# A minibinder against a Paramecium Alba-like protein

The target was the DNA/RNA-binding protein Alba-like domain-containing protein from Paramecium.

Target sequence: MNQQKQPLDPKDSILNISLKKSSGQFIFLSKIFLNKFEKVELHGLGEATKTVAAVAESLSRNQYATIKKIETQTYTPEQGGKKIKLIAILEITEEGKKKIVSELQRKKPEEGKKNIQQEVQKQVENQPQ

Starting binder sequence: SLDEEYTEAVVDVVQQTEDEALIRLLILFYLAEVYDPERAFRTVYNEIPPKYKHIAVQAYNEYLRLQAQ

In silico complex, binder last:
């Protein structure tokens, strides 16, 4: 009859937006969902609706995804007042797929890699026999 | 710092899902974003549940493979 909702179901590609994280953190998370599911559903309530809009617009402007649908809902809690929920549904583009692959393959500064290998070799050479 | 904010976001999502493929991708993308991926790996490895620590190792090894290409 009644099923309990499970926390965060990756098959639903739903990302719940809150004020606890920045727009940049949610853009980062959205790219992961777009890569895995080829879509992401952004849900925000109240003041978080501004973050939903900002994230969706950024992903679309930067060619990661196409905005397929924007939906609004009104919730009236039992204690009164109204809250607005914004849902943005985005689908990854071919350009988005290429950009994400390129970002994962971006090289880090060589200094870090070289120093680690050189320090290991120095430790071995300096050890007494 | 941005690396610390990304760490917090990663750990928070890991605690909300049981999808191991998502956790692996989350850690891989995180390592690709930070300035110091070795330090970032150690931080995430120490903070995630024990049952997912092998996934963090898998993600770190894949990250190193991509860097060697």
């Amino acid at each position: 009859m009644n099923q309990q909702k499970q926390p965060l179901d990756p098959k639903d590609s739903i990302l719940n937006i809150s004020l606890k994280k920045s727009s940049g953190q949610f853009i980062f998370l959205s790219k992961i969902f777009l890569n895995k599911f080829e879509k992401v559903e952004l849900h925000g309530l109240g003041e978080a609706t501004k973050t939903v809009a900002a994230v969706a617009e950024s992903l679309s402007r930067n060619q990661y995804a196409t905005i397929k649908k924007i939906e609004t809902q009104t919730y009236t809690p039992e204690q009164g007042g109204k809250k607005i929920k914004l849902i943005a549904i985005l689908e990854i583009t071919e350009e988005g797929k290429k950009k994400i692959v390129s970002e994962l393959q971006r090289k880090k500064p060589e200094e870090g890699k070289k120093n680690i290998q050189q320090e290991v070799q120095k430790q071995v050479e300096n050890q007494p026999q | 710092s941005l690396d610390e904010e990304y760490t917090e976001a990663v750990v928070d999502v890991v605690q909300q899902t049981e999808d191991e493929a998502l956790i692996r991708l989350l850690i891989l993308f995180y390592l690709a974003e930070v300035y110091d991926p070795e330090r970032a790996f150690r931080t995430v490895y120490n903070e995630i549940p024990p049952k997912y620590k092998h996934i963090a190792v898998q993600a770190y090894n894949e990250y190193l493979r991509l860097q060697a290409q």

All structures and changes in binding described here came from computation, not from experiment.

## The binder's fourth helix

Round 1 tested Q67M. The binder's Gln67 hydrogen-bonded to the backbone of target Arg106 and Lys108, while its own backbone bonded to target Lys107 and Lys113. It also rested against Lys113. Predicted binding was greatly reduced, and the variant could not be placed reliably on the target. Methionine is similar in length to glutamine but lacks the amide, so the loss of side-chain hydrogen bonds was the likely cause.

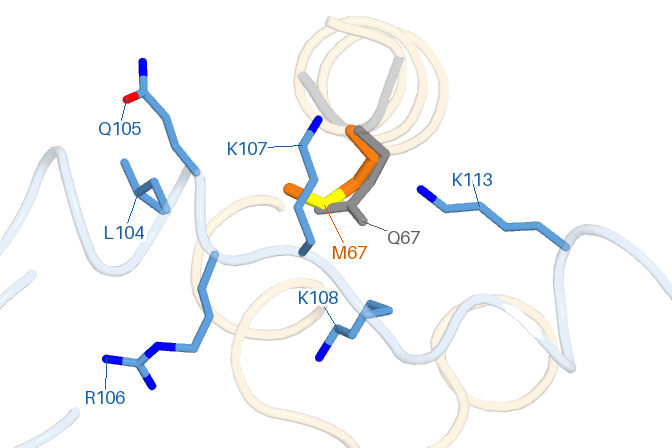
Q67M overlaid on the earlier pose, with the old side chain in gray, the new one in orange, and target residues including Arg106, Lys107, Lys108 and Lys113 in blue. In every panel, a dashed line is a polar contact in that particular model; some don't hold up in repeat predictions, and the text doesn't count them.

Round 2 made L66Q next door, where the binder's Leu66 only grazed target Leu104, Gln105 and Lys107. The variant came out far behind in the prediction and had no dependable binding position. Such light contacts hardly explained so large an effect, although a polar side chain may have weakened the packing that positioned this helix.

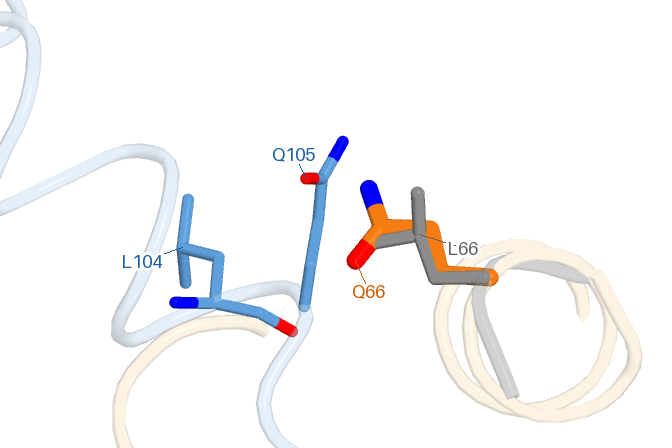
L66Q overlaid on the earlier pose, beside target Leu104 and Gln105.

## The second helix and the loop after it

Round 3 introduced E33P. The binder's Glu33 lay against target Phe28, close to the like charge of target Glu103. Predicted binding was sharply reduced, and no convincing complex emerged. Proline cannot donate a backbone hydrogen bond and restricts the chain's shape, so distortion of the helix end probably outweighed any relief from charge repulsion.

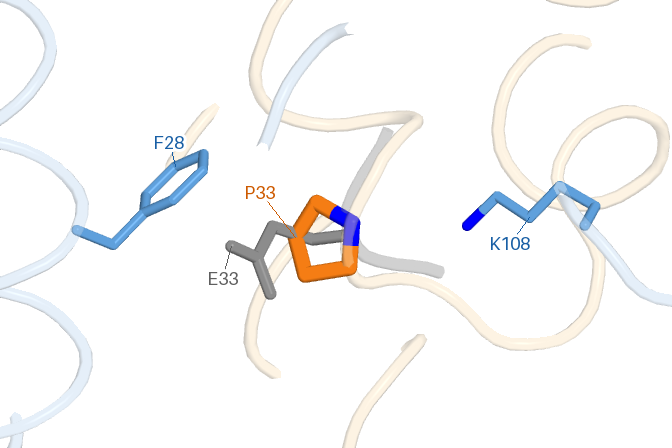
E33P overlaid on the earlier pose, with target Phe28 and Lys108.

In round 4, V34W changed a binder loop residue whose backbone hydrogen-bonded to target Lys108. This variant came out behind in the prediction. Trp34 kept the backbone bond but added no contact. The interface offered no clear explanation, though the large ring may have suited the loop less well than valine.

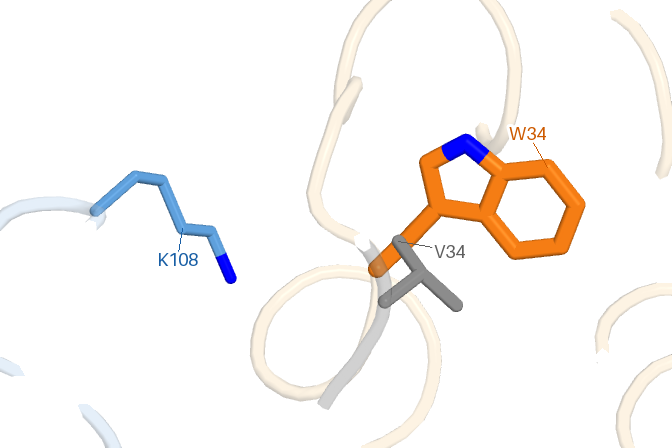
V34W beside target Lys108.

Round 5 tried A21E, at a binder alanine that only brushed target Lys36. Predicted binding was improved. Glu21 formed a salt bridge with Lys36, suggesting that a longer, negative side chain could use a charge that alanine could not. A21E was carried forward, and this variant replaced the start as the best design so far.

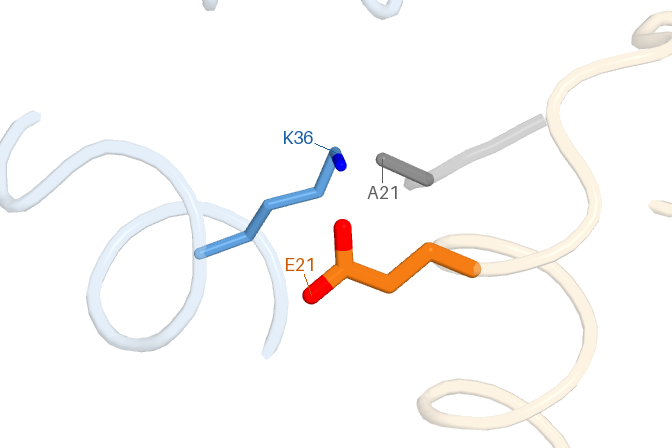
A21E beside target Lys36.

## Facing the target's basic loop

Round 6 applied Q67E to that design, in which the binder's Gln67 hydrogen-bonded to the backbone of target Arg106 and met target Lys107 through both packing and a backbone bond. The variant finished far behind in the prediction. Glu67 made only glancing contact with Arg106. Elsewhere, binder Ala9 gained contact with target Leu29, and binder Phe29 lost contact with target Lys31. A negative charge might seem suited to a basic loop, but the glutamate side chain, like that of methionine, cannot donate a hydrogen bond to a backbone carbonyl. Both results pointed to a need for the amide.

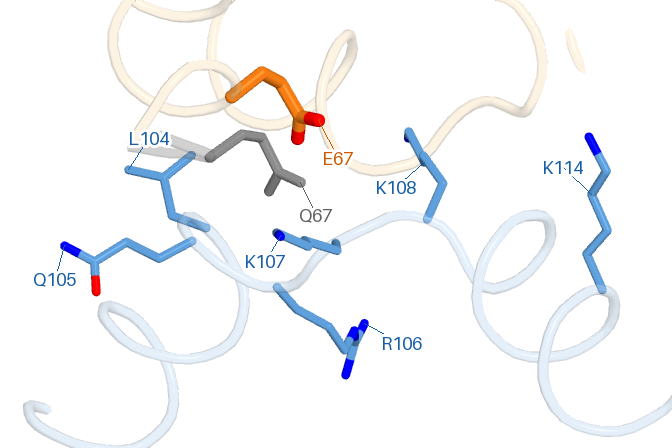
Q67E among target residues including Arg106, Lys107 and Lys108.

Round 7 made Y63E one helical turn away, where the binder's Tyr63 leaned on target Lys108. Predicted binding was greatly reduced, leaving the binder's placement uncertain. Lysine has a long hydrocarbon stem that can lie against an aromatic ring, and an opposite charge was probably a poor substitute for that surface.

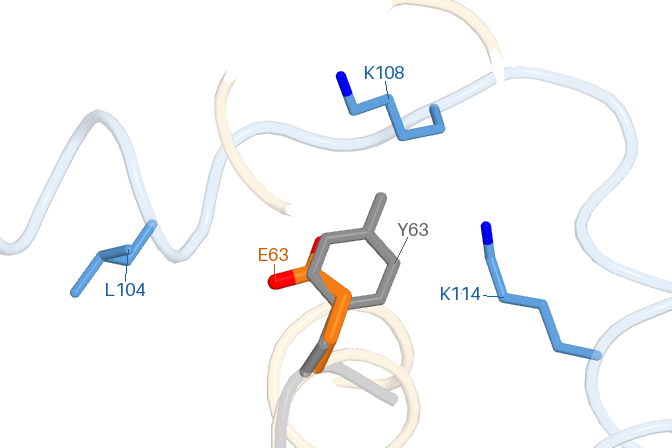
Y63E overlaid on the earlier pose, with target Leu104, Lys108 and Lys114.

## Around target Lys21 and Leu104

Round 8 tested D12F in the binder's first helix, where Asp12 formed a salt bridge with target Lys21. The prediction put the variant far behind the best design so far. Phe12 packed against Lys21, and binder Ala9 reached target Leu29, but binder Leu66 lost its contact with target Leu104. Nonpolar packing apparently could not replace the charge pair.

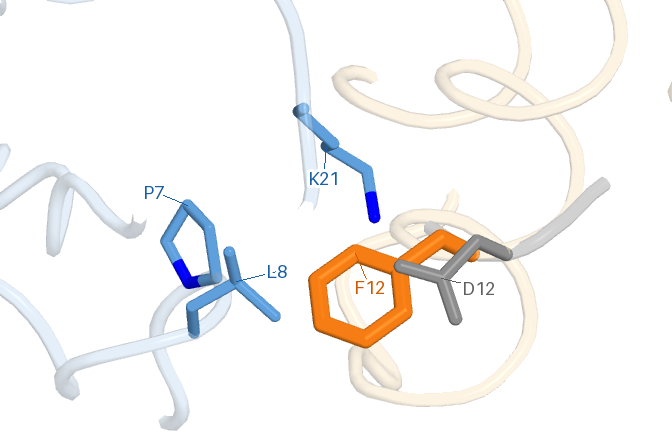
D12F with target Pro7, Leu8 and Lys21.

Round 9 introduced L28D in the second helix, where the binder's Leu28 sat against target Leu104. Predicted binding was strongly reduced. Asp28 scarcely reached Leu104, the binder shifted on the target, and binder Leu66 also lost its packing against Leu104. A short, charged side chain probably fitted this hydrophobic patch poorly, since it offered little nonpolar surface and would be costly to shield from water.

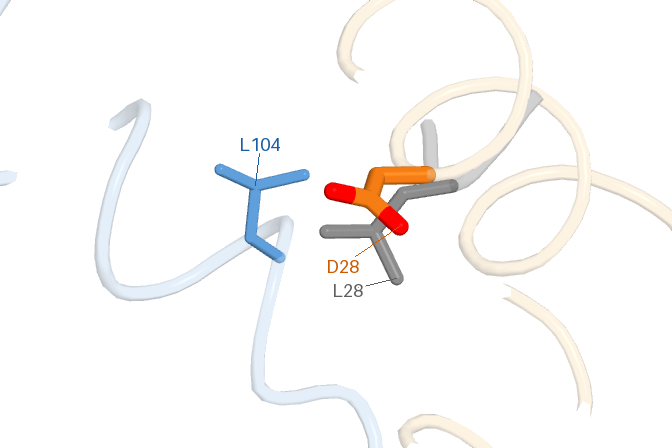
L28D beside target Leu104, with the earlier binder overlaid on the new pose.

In round 10, D12Y again replaced the binder aspartate that paired with target Lys21. It came out far behind in the prediction. Tyr12 lay against the lysine much as phenylalanine had. Its hydroxyl is polar but uncharged, so the missing salt bridge remained a likely cause.

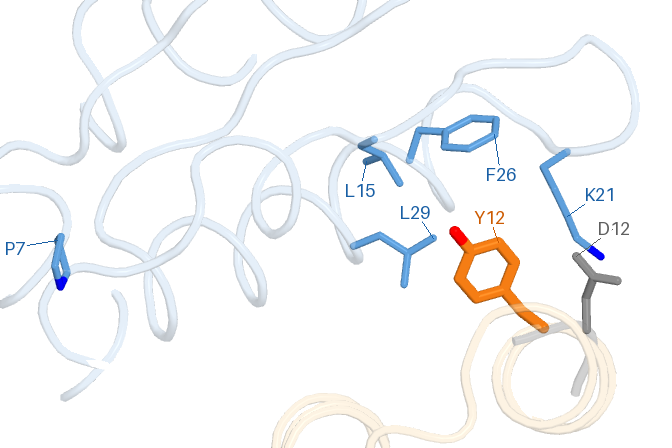
D12Y with target Lys21 and nearby Pro7, Leu15, Phe26 and Leu29.

Round 11 tried D12A, exchanging the same partner of target Lys21 for a small side chain. Predicted binding was reduced, though less severely than with either ring. Ala12 hardly touched the lysine. Together, the three variants suggested that losing the negative charge carried one cost and adding bulk carried another. Asp12 was retained.

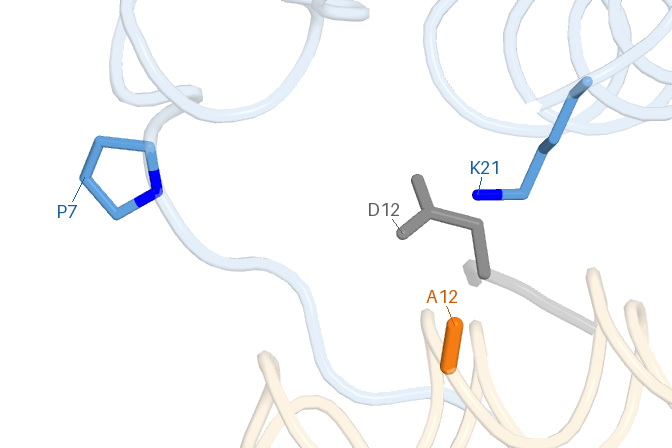
D12A with target Pro7 and Lys21.

## The binder's tail and the helix before it

Round 12 made Q69E at the binder's last residue, which hydrogen-bonded to target Gln105 in the best design so far. Predicted binding was essentially unchanged. Glu69 lost that bond and only skimmed target Lys107. Chain ends are often mobile, so the bond may have been worth little. The mutation was not kept.

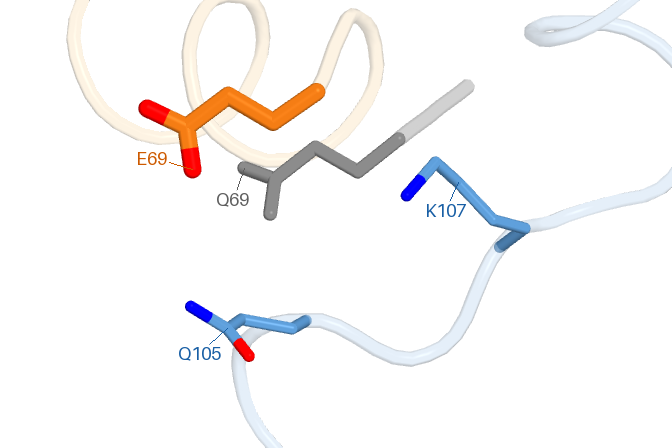
Q69E with target Gln105 and Lys107.

Round 13 tested K53R in the fourth helix, where the binder's Lys53 had no consistent contact with the target. The variant came out ahead in the prediction. Arg53 had no lasting target contact either, although binder Ala9 gained packing against target Leu29 and binder Phe29 lost it against target Lys31. Those same shifts had accompanied Q67E, so the contacts did not explain the gain. K53R was carried forward, making A21E+K53R the best design so far.

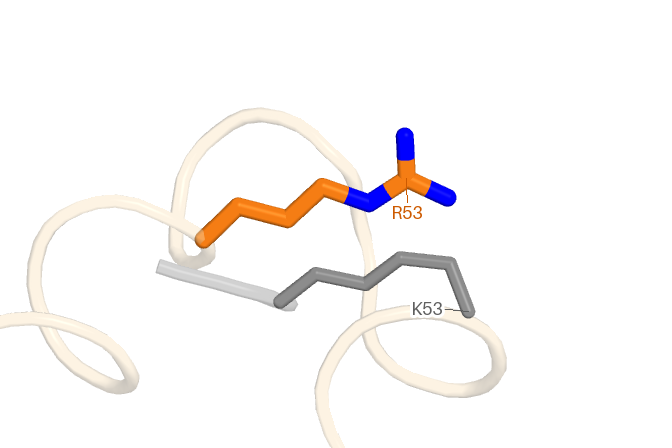
K53R on the binder, with no target residue near enough to be drawn.

## Along the binder's target-facing helices

Round 14 introduced E21R. In the best design so far, the binder's Glu21 now made only slight contact with target Lys36. Predicted binding was greatly reduced, and the variant had no well-defined position on the target. Arginine probably repelled the lysine. The order of preference, glutamate over alanine over arginine, fitted an attraction to Lys36 that could act even without a close salt bridge.

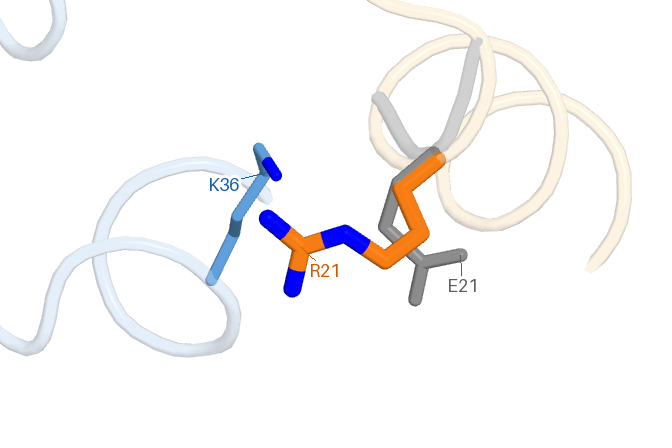
E21R overlaid on the earlier pose, beside target Lys36.

Round 15 tried L28M, with the binder's Leu28 at this stage only lightly touching target Leu104. The variant fell far behind in the prediction. Met28 actually packed against Leu104, so the contacts did not account for the result. Since both aspartate and methionine fared poorly, leucine's branched, nonpolar shape may have mattered, perhaps for the binder's own packing.

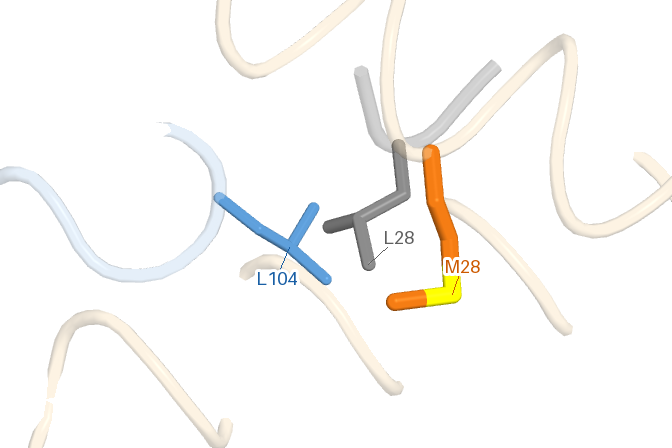
L28M beside target Leu104.

In round 16, V13Q changed a residue of the binder's first helix that rested on target Leu29. Predicted binding was improved. Gln13 kept that contact and also reached target Phe33. Glutamine is polar at its tip, but its longer chain can lie along a hydrophobic surface, and this extra reach was the likely benefit. V13Q joined the best design so far.

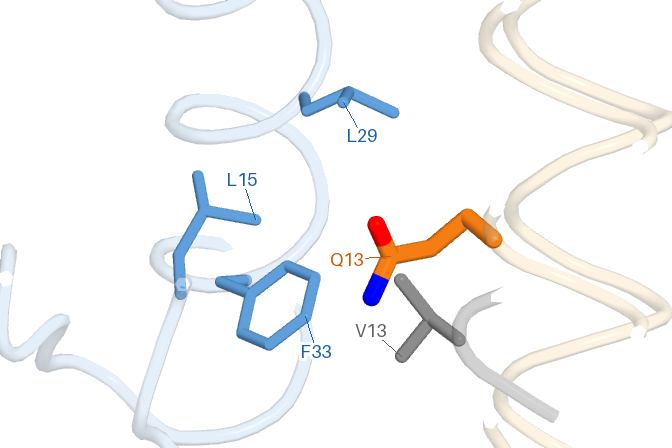
V13Q with target Leu15, Leu29 and Phe33.

Round 17 tested Y63E on this updated design, in which the binder's Tyr63 still lay against target Lys108. Predicted binding was greatly reduced, as in round 7, and again no reliable complex was found. The mutations added since then apparently could not compensate for the missing ring, and Tyr63 stayed.

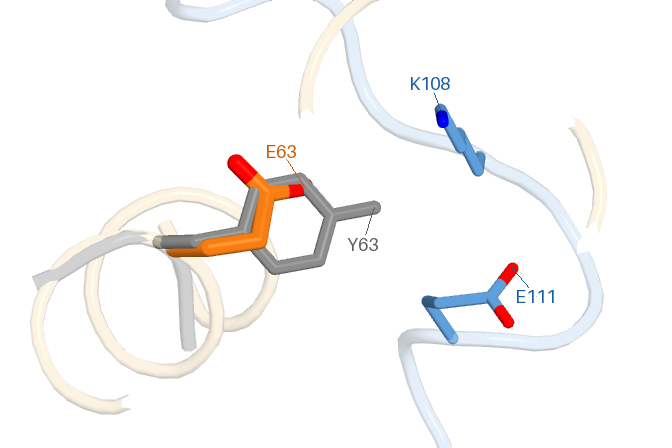
Y63E overlaid on the earlier pose, with target Lys108 and Glu111.

## The whole interface

The best design overall was V13Q+A21E+K53R. It came out far ahead of the start in the prediction, and its interface was modelled with confidence.

Final binder sequence: SLDEEYTEAVVDQVQQTEDEELIRLLILFYLAEVYDPERAFRTVYNEIPPKYRHIAVQAYNEYLRLQAQ

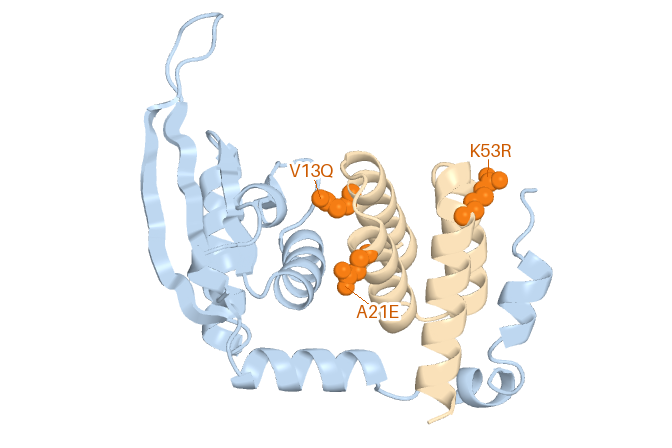
The final complex, with the target in pale blue, the binder in pale orange, and the side chains changed by V13Q+A21E+K53R as orange spheres.

The predictions favored a hydrophobic center flanked by charge pairs. In the final model, binder Tyr6, Val10, Leu22, Leu26 and Phe29 covered target Phe28, Ile32 and Phe33, and Phe29 also reached target Ile100 and Leu104, though none of these binder positions was varied. At the edges, the preferred binder residues were Asp12 opposite target Lys21 and Glu21 near target Lys36, which also paired with binder Asp19. Position 13 favored glutamine, long enough to span target Leu29 and Phe33.

Along the target's basic loop, the predictions favored an aromatic ring at binder position 63 and a hydrogen-bonding amide at 67. They also preferred leucine at 28 and 66, near target Leu104, and arginine at 53, for reasons the contacts left unclear. They disfavored removing the charge at 12, especially with a bulky ring, as well as arginine at 21, proline at 33 and tryptophan at 34. Negative charge helped predicted binding beside target Lys21 and Lys36, but not at the basic loop, where packing and backbone hydrogen bonds appeared to matter more.